The starting design is an 89-residue minibinder that lays its first and third helices against a largely helical surface of an HPt domain-containing protein from the Bacteroidota/Chlorobiota group. All structures here are computed, and every verdict on binding comes from calculation rather than experiment.

Target sequence: MKTPYNYKFINTEYLYGVSENNDFLKKIFSLFKEQVQTLKKELPEFLNTKNYEDLAELIHKAKSSISIFGMTEQAESLKLLEKDIRNSLNPETYKDRIFDFISDCENAVSEIKILENTLS

Starting binder sequence: NKVKKAIEAVKLLLKFVSGDEETINAGVKILKKLSGDEEKAEKIVKLIAKIIAKDNLDKLQKFLIKAAKNGIDGETVVEILEEIAEENQ

The two are predicted to dock like this:
Amino acid sequence: MKTPYNYKFINTEYLYGVSENNDFLKKIFSLFKEQVQTLKKELPEFLNTKNYEDLAELIHKAKSSISIFGMTEQAESLKLLEKDIRNSLNPETYKDRIFDFISDCENAVSEIKILENTLS
Amino acid sequence: NKVKKAIEAVKLLLKFVSGDEETINAGVKILKKLSGDEEKAEKIVKLIAKIIAKDNLDKLQKFLIKAAKNGIDGETVVEILEEIAEENQ
């Protein structure tokens, strides 16, 4: 029985429910790392240029991307942020909410790297 | 039940790797037709994971959409997914 390390940001229940095959897991982890790099670049870019349509779209995609990693609190935060952006509500809060999310993604990547070291 | 878990697993996986609504809906539709066949549903999920691990997402997407559109039965879905999963990329 594989004892899951008690991670603070990720939960592997859904992902392991799909497959515990090392090649699959390494592929999914690699894809997530790439997506986090894209989010770190593009979220601030769309925010700073006030491109709210693309910002909401990227947040919607990010919400879908983190769900398989069990990042439930972050997914709920993104759902609320997307709604506010599409309704032009609370724009003074967007920056802190986006950078808190980016920080959580960076922490999730760190946990994924720990998990990766156990796979080979 | 395991079919419901398989539907959720495929939905989240396809959202993550594809983001394409048509592909996601196709995967869900195929699994919903497997009423009571938990073994086949689990097998389909694992085959999808294997295909993704081999970087064959484009072929997977095309097949899932076609299979859902044409109502291909679960046993045929498994056979074709096995073929795709055995291909070298």

On binder helix 1, Phe16 sits among target Ile28, Leu31, Phe32, Gln35, Ser65, Ile68 and Phe69, and makes a backbone hydrogen bond to Gln35. Nearby, Leu12 rests on target Tyr14, Ser67 and Ile68, Leu13 on target Phe24 and Ile68, and Lys15 on target Ser64. From binder helix 3, Val45 meets target Val18, Ala49 meets target Phe24, and Ala53 meets target Asp23 and Phe24. In the following loop, Asp55 forms a salt bridge with target Lys27.

This design is the initial baseline. Each mutant is built on the baseline and compared with it, and only an improvement takes its place. Replacements always refer to the binder.

With p.Gln89Asn, the modelled interaction gets weaker. Neither amide at the binder's C-terminus has a steady contact with the target. Binder Leu12 loses target Ser67, but the contacts do not explain how shortening the terminal side chain would cause this.

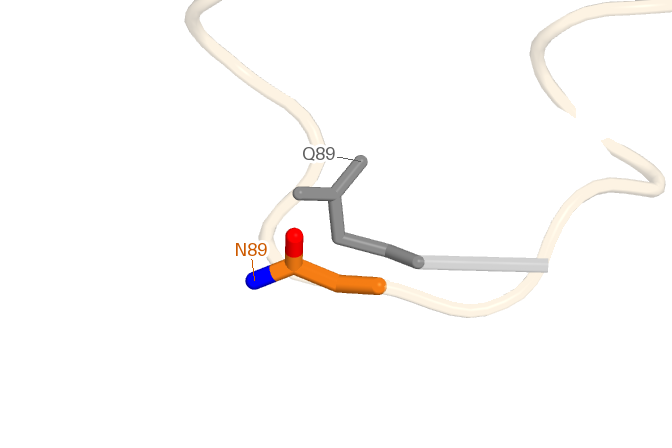
The p.Gln89Asn site, with no target residue close enough to draw; close-ups show old side chains in gray, new ones in orange and target residues in blue. Here and below, any dashes link polar atoms that lie close in one sampled model; a bond that most other predictions lack is treated as absent in the text.

The p.Leu12Val mutant is expected to be a much weaker binder. Valine on helix 1 keeps target Tyr14 and Ile68 but no longer reaches Ser67. Binder Leu13, Phe16 and Val45 also lose target Ile68, Gln35 and Val18, respectively. A shorter, β-branched side chain probably fills this space poorly and unsettles its neighbours.

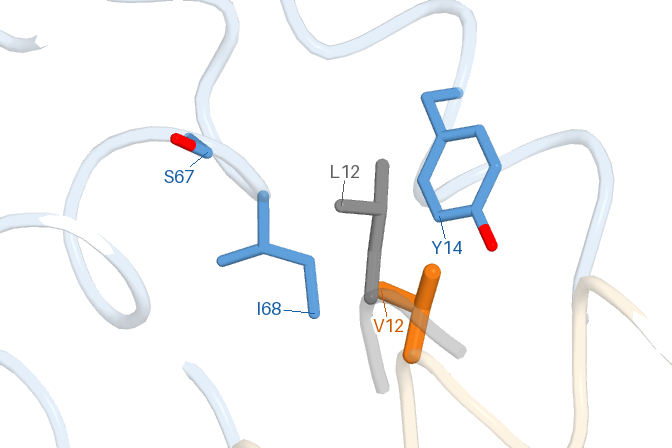
The p.Leu12Val replacement beside target Tyr14, Ser67 and Ile68.

Next, p.Asn88Asp + p.Gln89Asn weakens the modelled interaction. Neither tail position engages the target steadily, before or after. Binder Ala9 gains a backbone hydrogen bond to target Tyr14, while Leu12, Leu13 and Val45 lose target Ser67, Ile68 and Val18, respectively. The link to the tail is unclear.

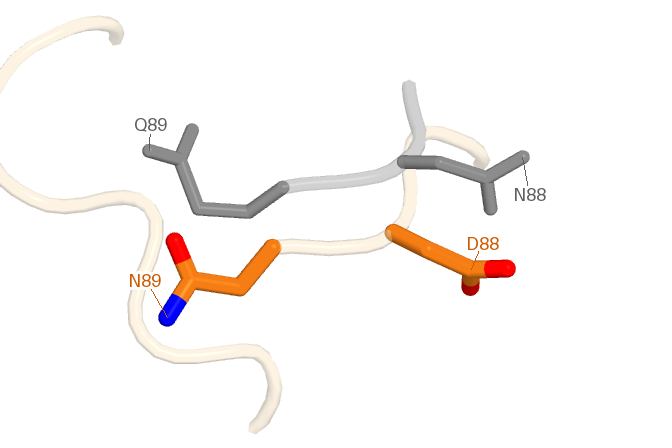
The p.Asn88Asp + p.Gln89Asn sites, with no target residue in range.

In the loop after helix 1, p.Gly19Leu gives what is expected to be a weaker binder. Leucine, like glycine, finds no steady partner. Binder Ile52 picks up target Phe24, but Leu12, Leu13 and Val45 lose the same contacts as in the previous mutant. The loop may need glycine's backbone freedom.

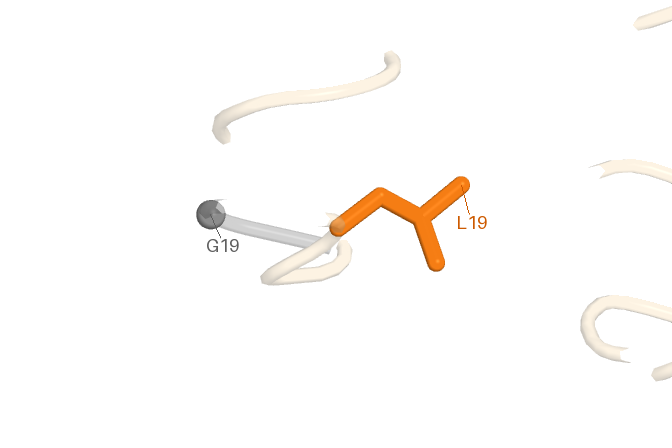
The p.Gly19Leu site, with the old binder laid onto the new pose and no target residue in range.

For p.Ala9Gln + p.Ala53Leu, the modelled interaction is weaker. On helix 1, Ala9 only grazes target Val18, whereas glutamine packs against it and hydrogen-bonds to the backbone of target Gly17. On helix 3, Leu53 keeps target Asp23 but gives up Phe24. That loss may outweigh the gain, although the two effects cannot be separated.

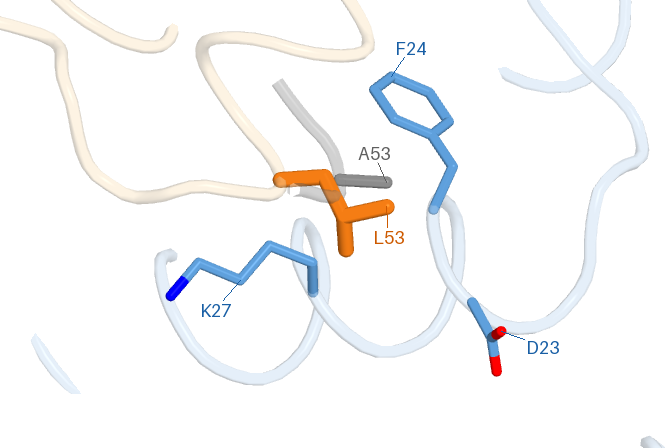
The p.Ala53Leu replacement with target Asp23, Phe24 and Lys27.

Combining p.Lys15Ser + p.Ala49Gly makes the modelled interaction much weaker. Both smaller residues now only brush their target partners, Ser64 and Phe24 respectively. Binder Leu12 loses target Ser67 and Ile68, and Leu13 also loses Ile68, although Ala9 gains a backbone hydrogen bond to target Tyr14. Thinner packing on both helices is a likely cause, and glycine may also loosen helix 3.

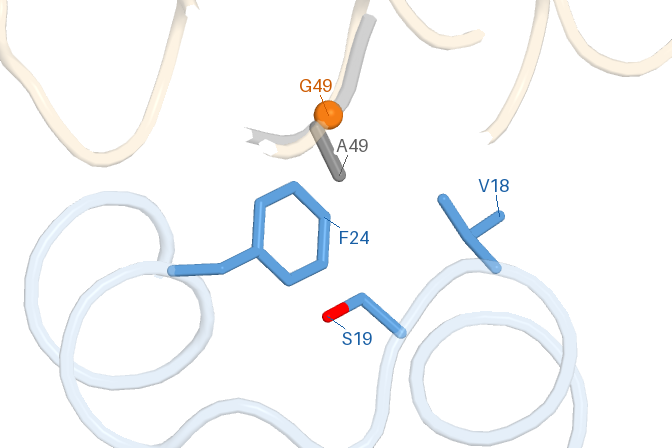
The p.Ala49Gly replacement near target Val18, Ser19 and Phe24.

The p.Lys15Ile + p.Phe16Ala mutant is expected to be a far weaker binder. No reliable pose emerges, so its contacts are unknown. Alanine presumably leaves the hydrophobic pocket around the Phe16 ring empty, but replacing the lysine that lies on target Ser64 could contribute too.

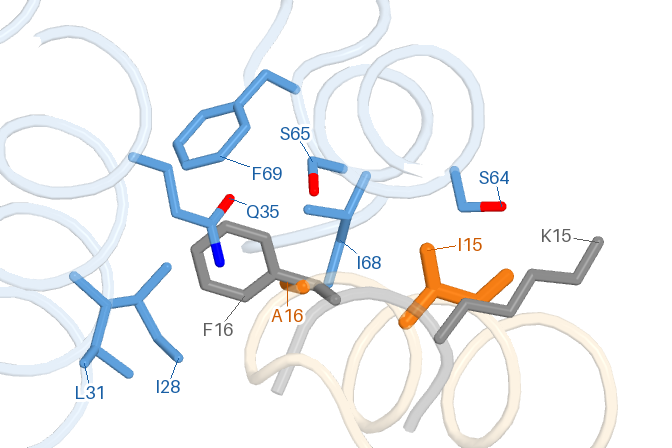
The p.Lys15Ile + p.Phe16Ala mutant laid onto the baseline pose, near target Ile28, Leu31, Ser64, Ile68 and Phe69.

With p.Phe16Gln, the modelled interaction weakens sharply. Here too the binder cannot be placed with confidence, and this time position 16 alone has changed. A flexible, polar amide is probably a poor substitute for an aromatic ring among the target's leucine, isoleucine and phenylalanine side chains.

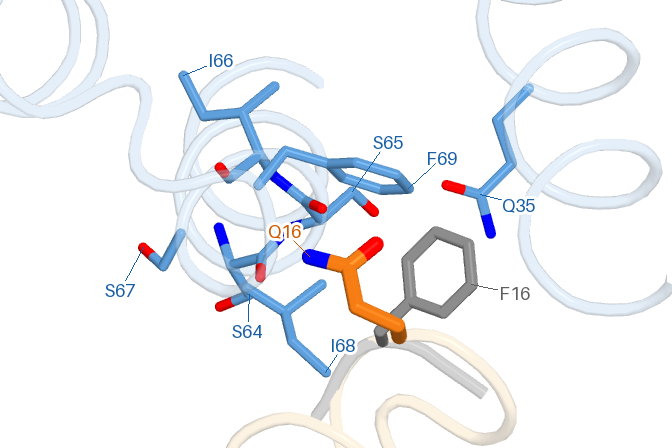
The p.Phe16Gln mutant laid onto the baseline pose, near target Gln35, Ser65, Ile68 and Phe69.

With p.Ala9Leu + p.Ile51Val, the modelled interaction gets stronger. Where alanine only skims target Val18, Leu9 packs against Tyr14, Gly17 and Val18. Position 51, on helix 3, has no steady target contact in either form. Fuller coverage of a nonpolar patch is the plausible explanation, though neither replacement is tested alone.

Both replacements pass into the new baseline. In its model, binder Lys46 also hydrogen-bonds to the backbone of target Val18, and Ile52 lies against target Phe24.

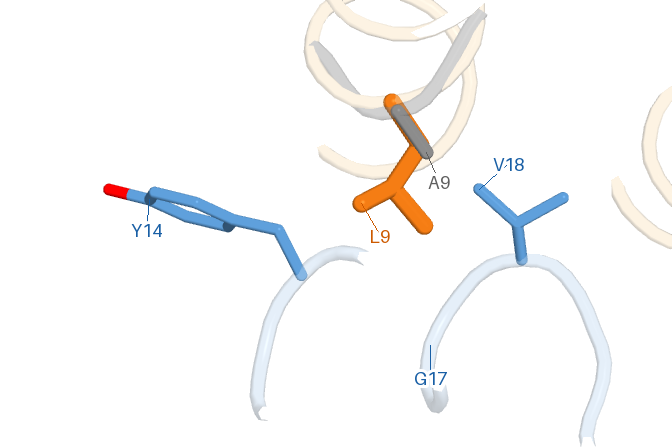
The p.Ala9Leu replacement with target Tyr14, Gly17 and Val18.

On helix 4, p.Leu57Glu leaves the modelled interaction about the same. Leucine has no steady partner, while glutamate forms a salt bridge with target Lys27. That lysine already pairs with binder Asp55, so a second acid may add little once the cost of shedding water is paid. Leu57 stays.

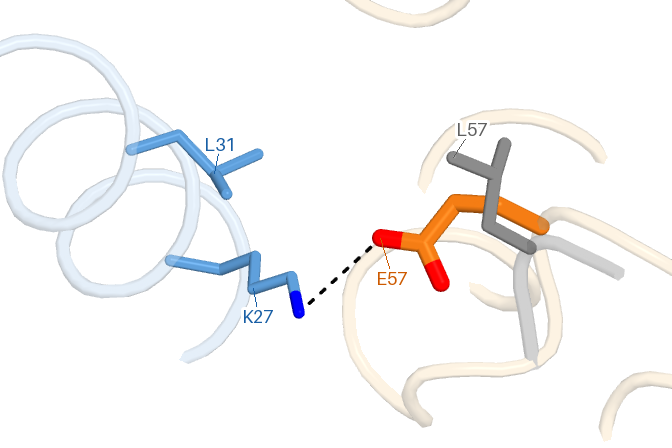
The p.Leu57Glu replacement near target Lys27 and Leu31.

The p.Ala49Glu mutant is expected to be a much weaker binder. Glutamate retains target Phe24 and adds a hydrogen bond to target Ser19. Binder Leu12 gains target Val18, but Leu9 loses target Tyr14 and Gly17, and Leu13 loses target Ile68. A long, charged side chain in this close-fitting spot seems to shift helix 1 off its partners.

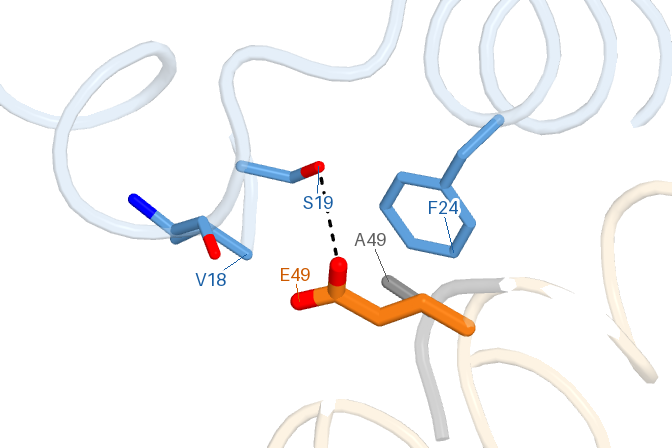
The p.Ala49Glu replacement with target Val18, Ser19 and Phe24.

For p.Ala49Thr + p.Ile52Gln, the modelled interaction is far weaker, and no dependable pose is found. Both original residues lie against target Phe24. Making them more polar, and position 49 bulkier, probably spoils the fit around that ring, though the share of each is unknown.

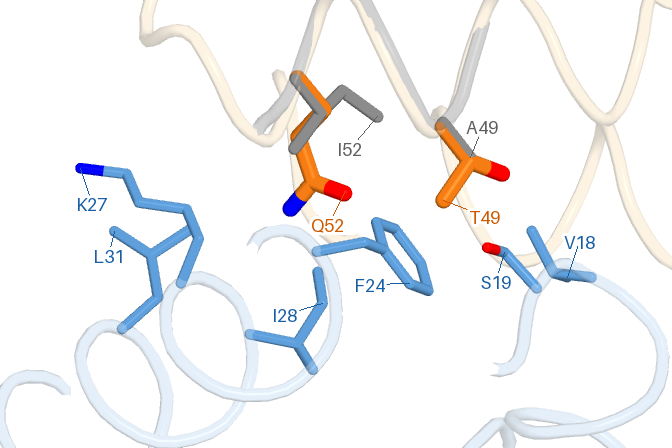
The p.Ala49Thr + p.Ile52Gln mutant laid onto the baseline pose, near target Val18, Ser19, Phe24 and Ile28.

Reversing a charge on helix 3 with p.Lys46Asp greatly weakens the modelled interaction. Lysine donates a hydrogen bond to the backbone of target Val18, whereas aspartate makes no steady contact. Val18 ends a helix, where exposed carbonyl oxygens should suit a long, positive donor and repel a carboxylate.

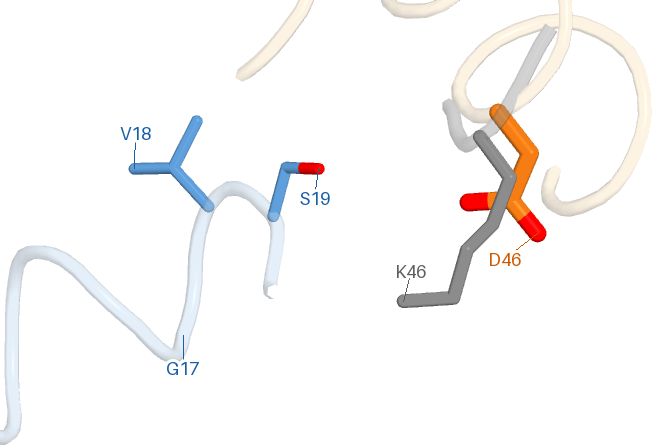
The p.Lys46Asp replacement near target Gly17, Val18 and Ser19.

With p.Ile52Met, the design is expected to be a much weaker binder. Methionine still touches target Phe24, and the only contact lost is between binder Phe16 and target Gln35. The rigid, branched shape of isoleucine may matter, but the contacts do not account for so large a drop.

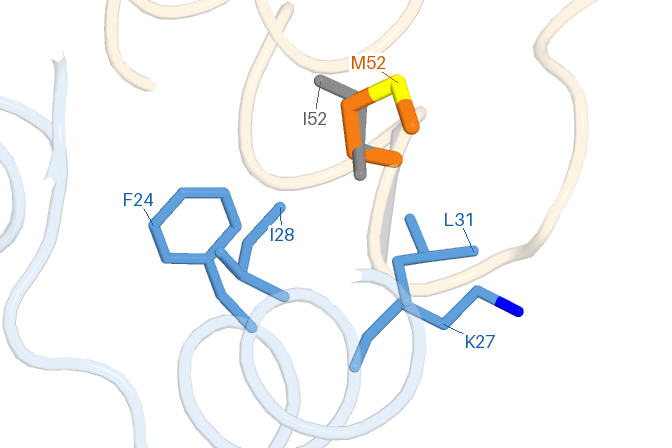
The p.Ile52Met replacement with target Phe24, Lys27, Ile28 and Leu31.

The modelled interaction gets far weaker with p.Ala53Glu + p.Asp55Trp, which yields no trustworthy pose. Glutamate would bring a negative charge next to target Asp23, and tryptophan cannot keep the salt bridge to target Lys27. Either could be responsible.

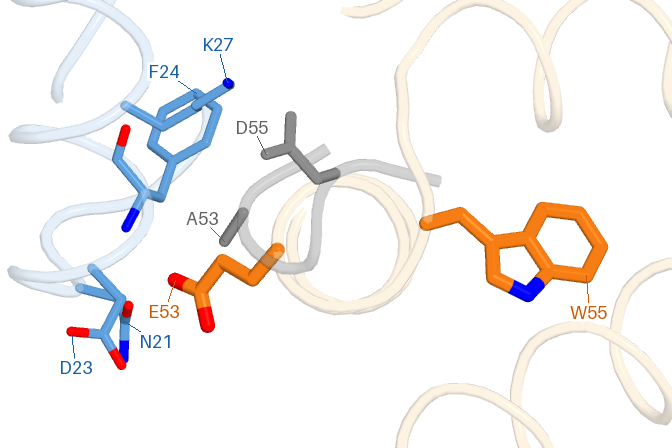
The p.Ala53Glu + p.Asp55Trp mutant laid onto the baseline pose, near target Asp23, Phe24 and Lys27.

Adding a hydroxyl through p.Phe16Tyr makes the modelled interaction much weaker. Tyrosine keeps most of the pocket contacts and hydrogen-bonds to the backbone of target Ile28 and Phe32, but both the packing and the hydrogen bond with target Gln35 disappear. The pocket appears to suit a purely nonpolar ring, and the new bonds may not repay the burial of a hydroxyl.

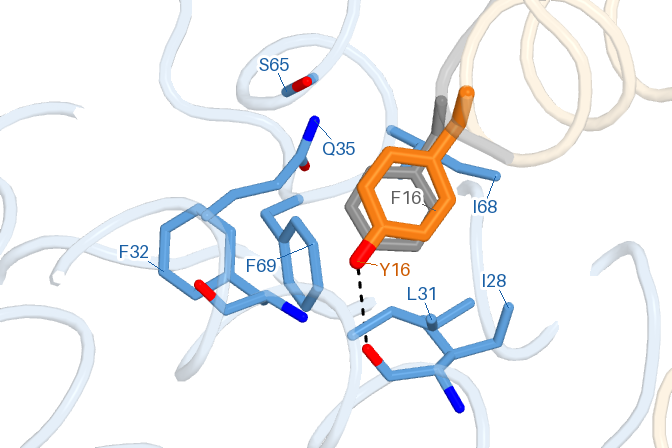
The p.Phe16Tyr replacement among target Ile28, Leu31, Phe32, Gln35, Ile68 and Phe69.

The p.Leu9Tyr + p.Asp55Trp mutant is expected to be a far weaker binder, and its placement is uncertain. Tyrosine may be too large for leucine's place against target Tyr14, Gly17 and Val18. However, the bridge to target Lys27 is again removed, so position 9 cannot be singled out.

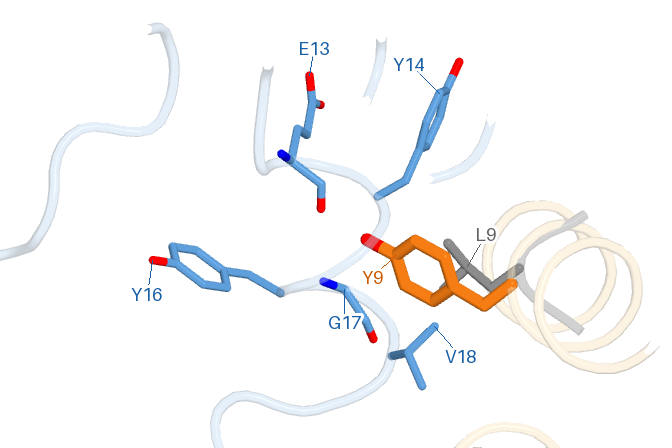
The p.Leu9Tyr replacement laid onto the baseline pose, near target Tyr14, Gly17 and Val18.

With p.Asp73Lys, the modelled interaction gets stronger, and the replacement joins the baseline. This loop position has no steady target contact as either residue, so the contacts offer no explanation. An effect on overall charge or on the binder's own fold is possible.

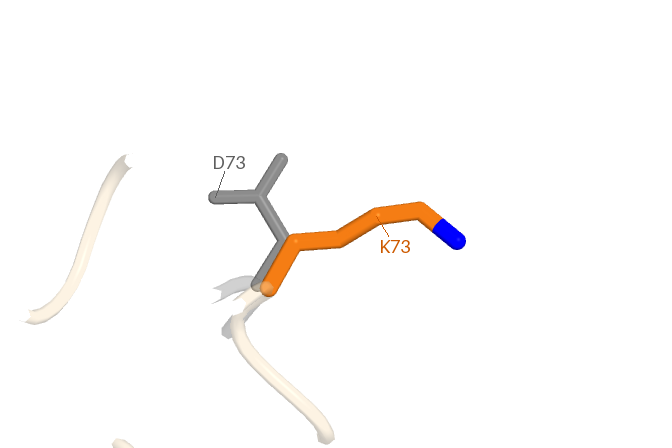
The p.Asp73Lys site, with no target residue in range.

For p.Leu12Met + p.Val45Ile, the modelled interaction is essentially unchanged. Met12 covers target Tyr14, Ser67 and Ile68 as leucine does, and Ile45 keeps target Val18. These hydrophobic substitutes seem to preserve the necessary reach without adding anything, and neither is kept.

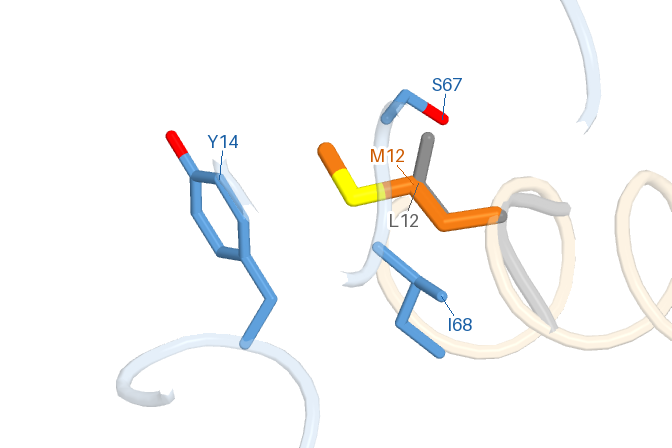
The p.Leu12Met replacement with target Tyr14, Ser67 and Ile68.

The best design overall carries p.Ala9Leu + p.Ile51Val + p.Asp73Lys. It is expected to be a much stronger binder than the starting design, and its interface is predicted with confidence.

Final binder sequence: NKVKKAIELVKLLLKFVSGDEETINAGVKILKKLSGDEEKAEKIVKLIAKVIAKDNLDKLQKFLIKAAKNGIKGETVVEILEEIAEENQ

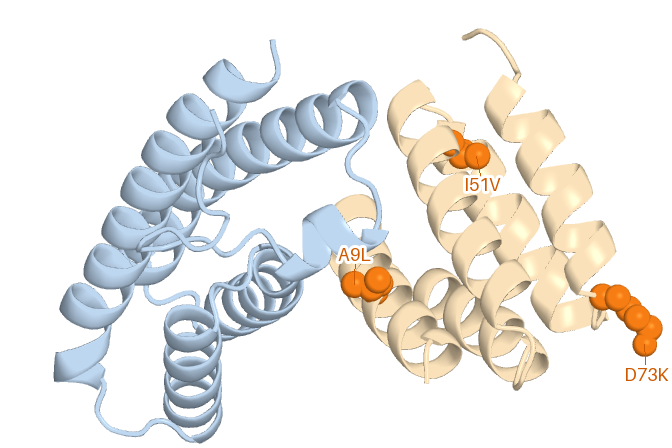
The final complex, with the target in pale blue, the binder in pale orange and side chains that differ from the start as orange spheres.

Against this target, the predictions favor a hydrophobic face on binder helix 1, centred on Phe16 in the pocket lined by target Ile28, Leu31, Phe32, Ile68 and Phe69. Position 12 needs the reach of leucine or methionine, Leu13 spans target Phe24 and Ile68, and Lys15 covers target Ser64. Leucine at position 9, introduced together with Val51, extends this face over target Tyr14, Gly17 and Val18.

On binder helix 3, they favor alanines at 49 and 53 and isoleucine at 52 around target Phe24, with valine or isoleucine at 45 against target Val18. At the edges, the preferred design keeps Lys46 for the backbone of target Val18 and Asp55 for target Lys27, and it benefits from Lys73 for reasons that remain unclear.

The models argue against polar groups at binder position 16, valine at 12, acids at 46 or 49, methionine at 52 and leucine in place of Gly19. They also give no reward for an added hydrogen bond or salt bridge as such, least of all when existing packing is lost along with it.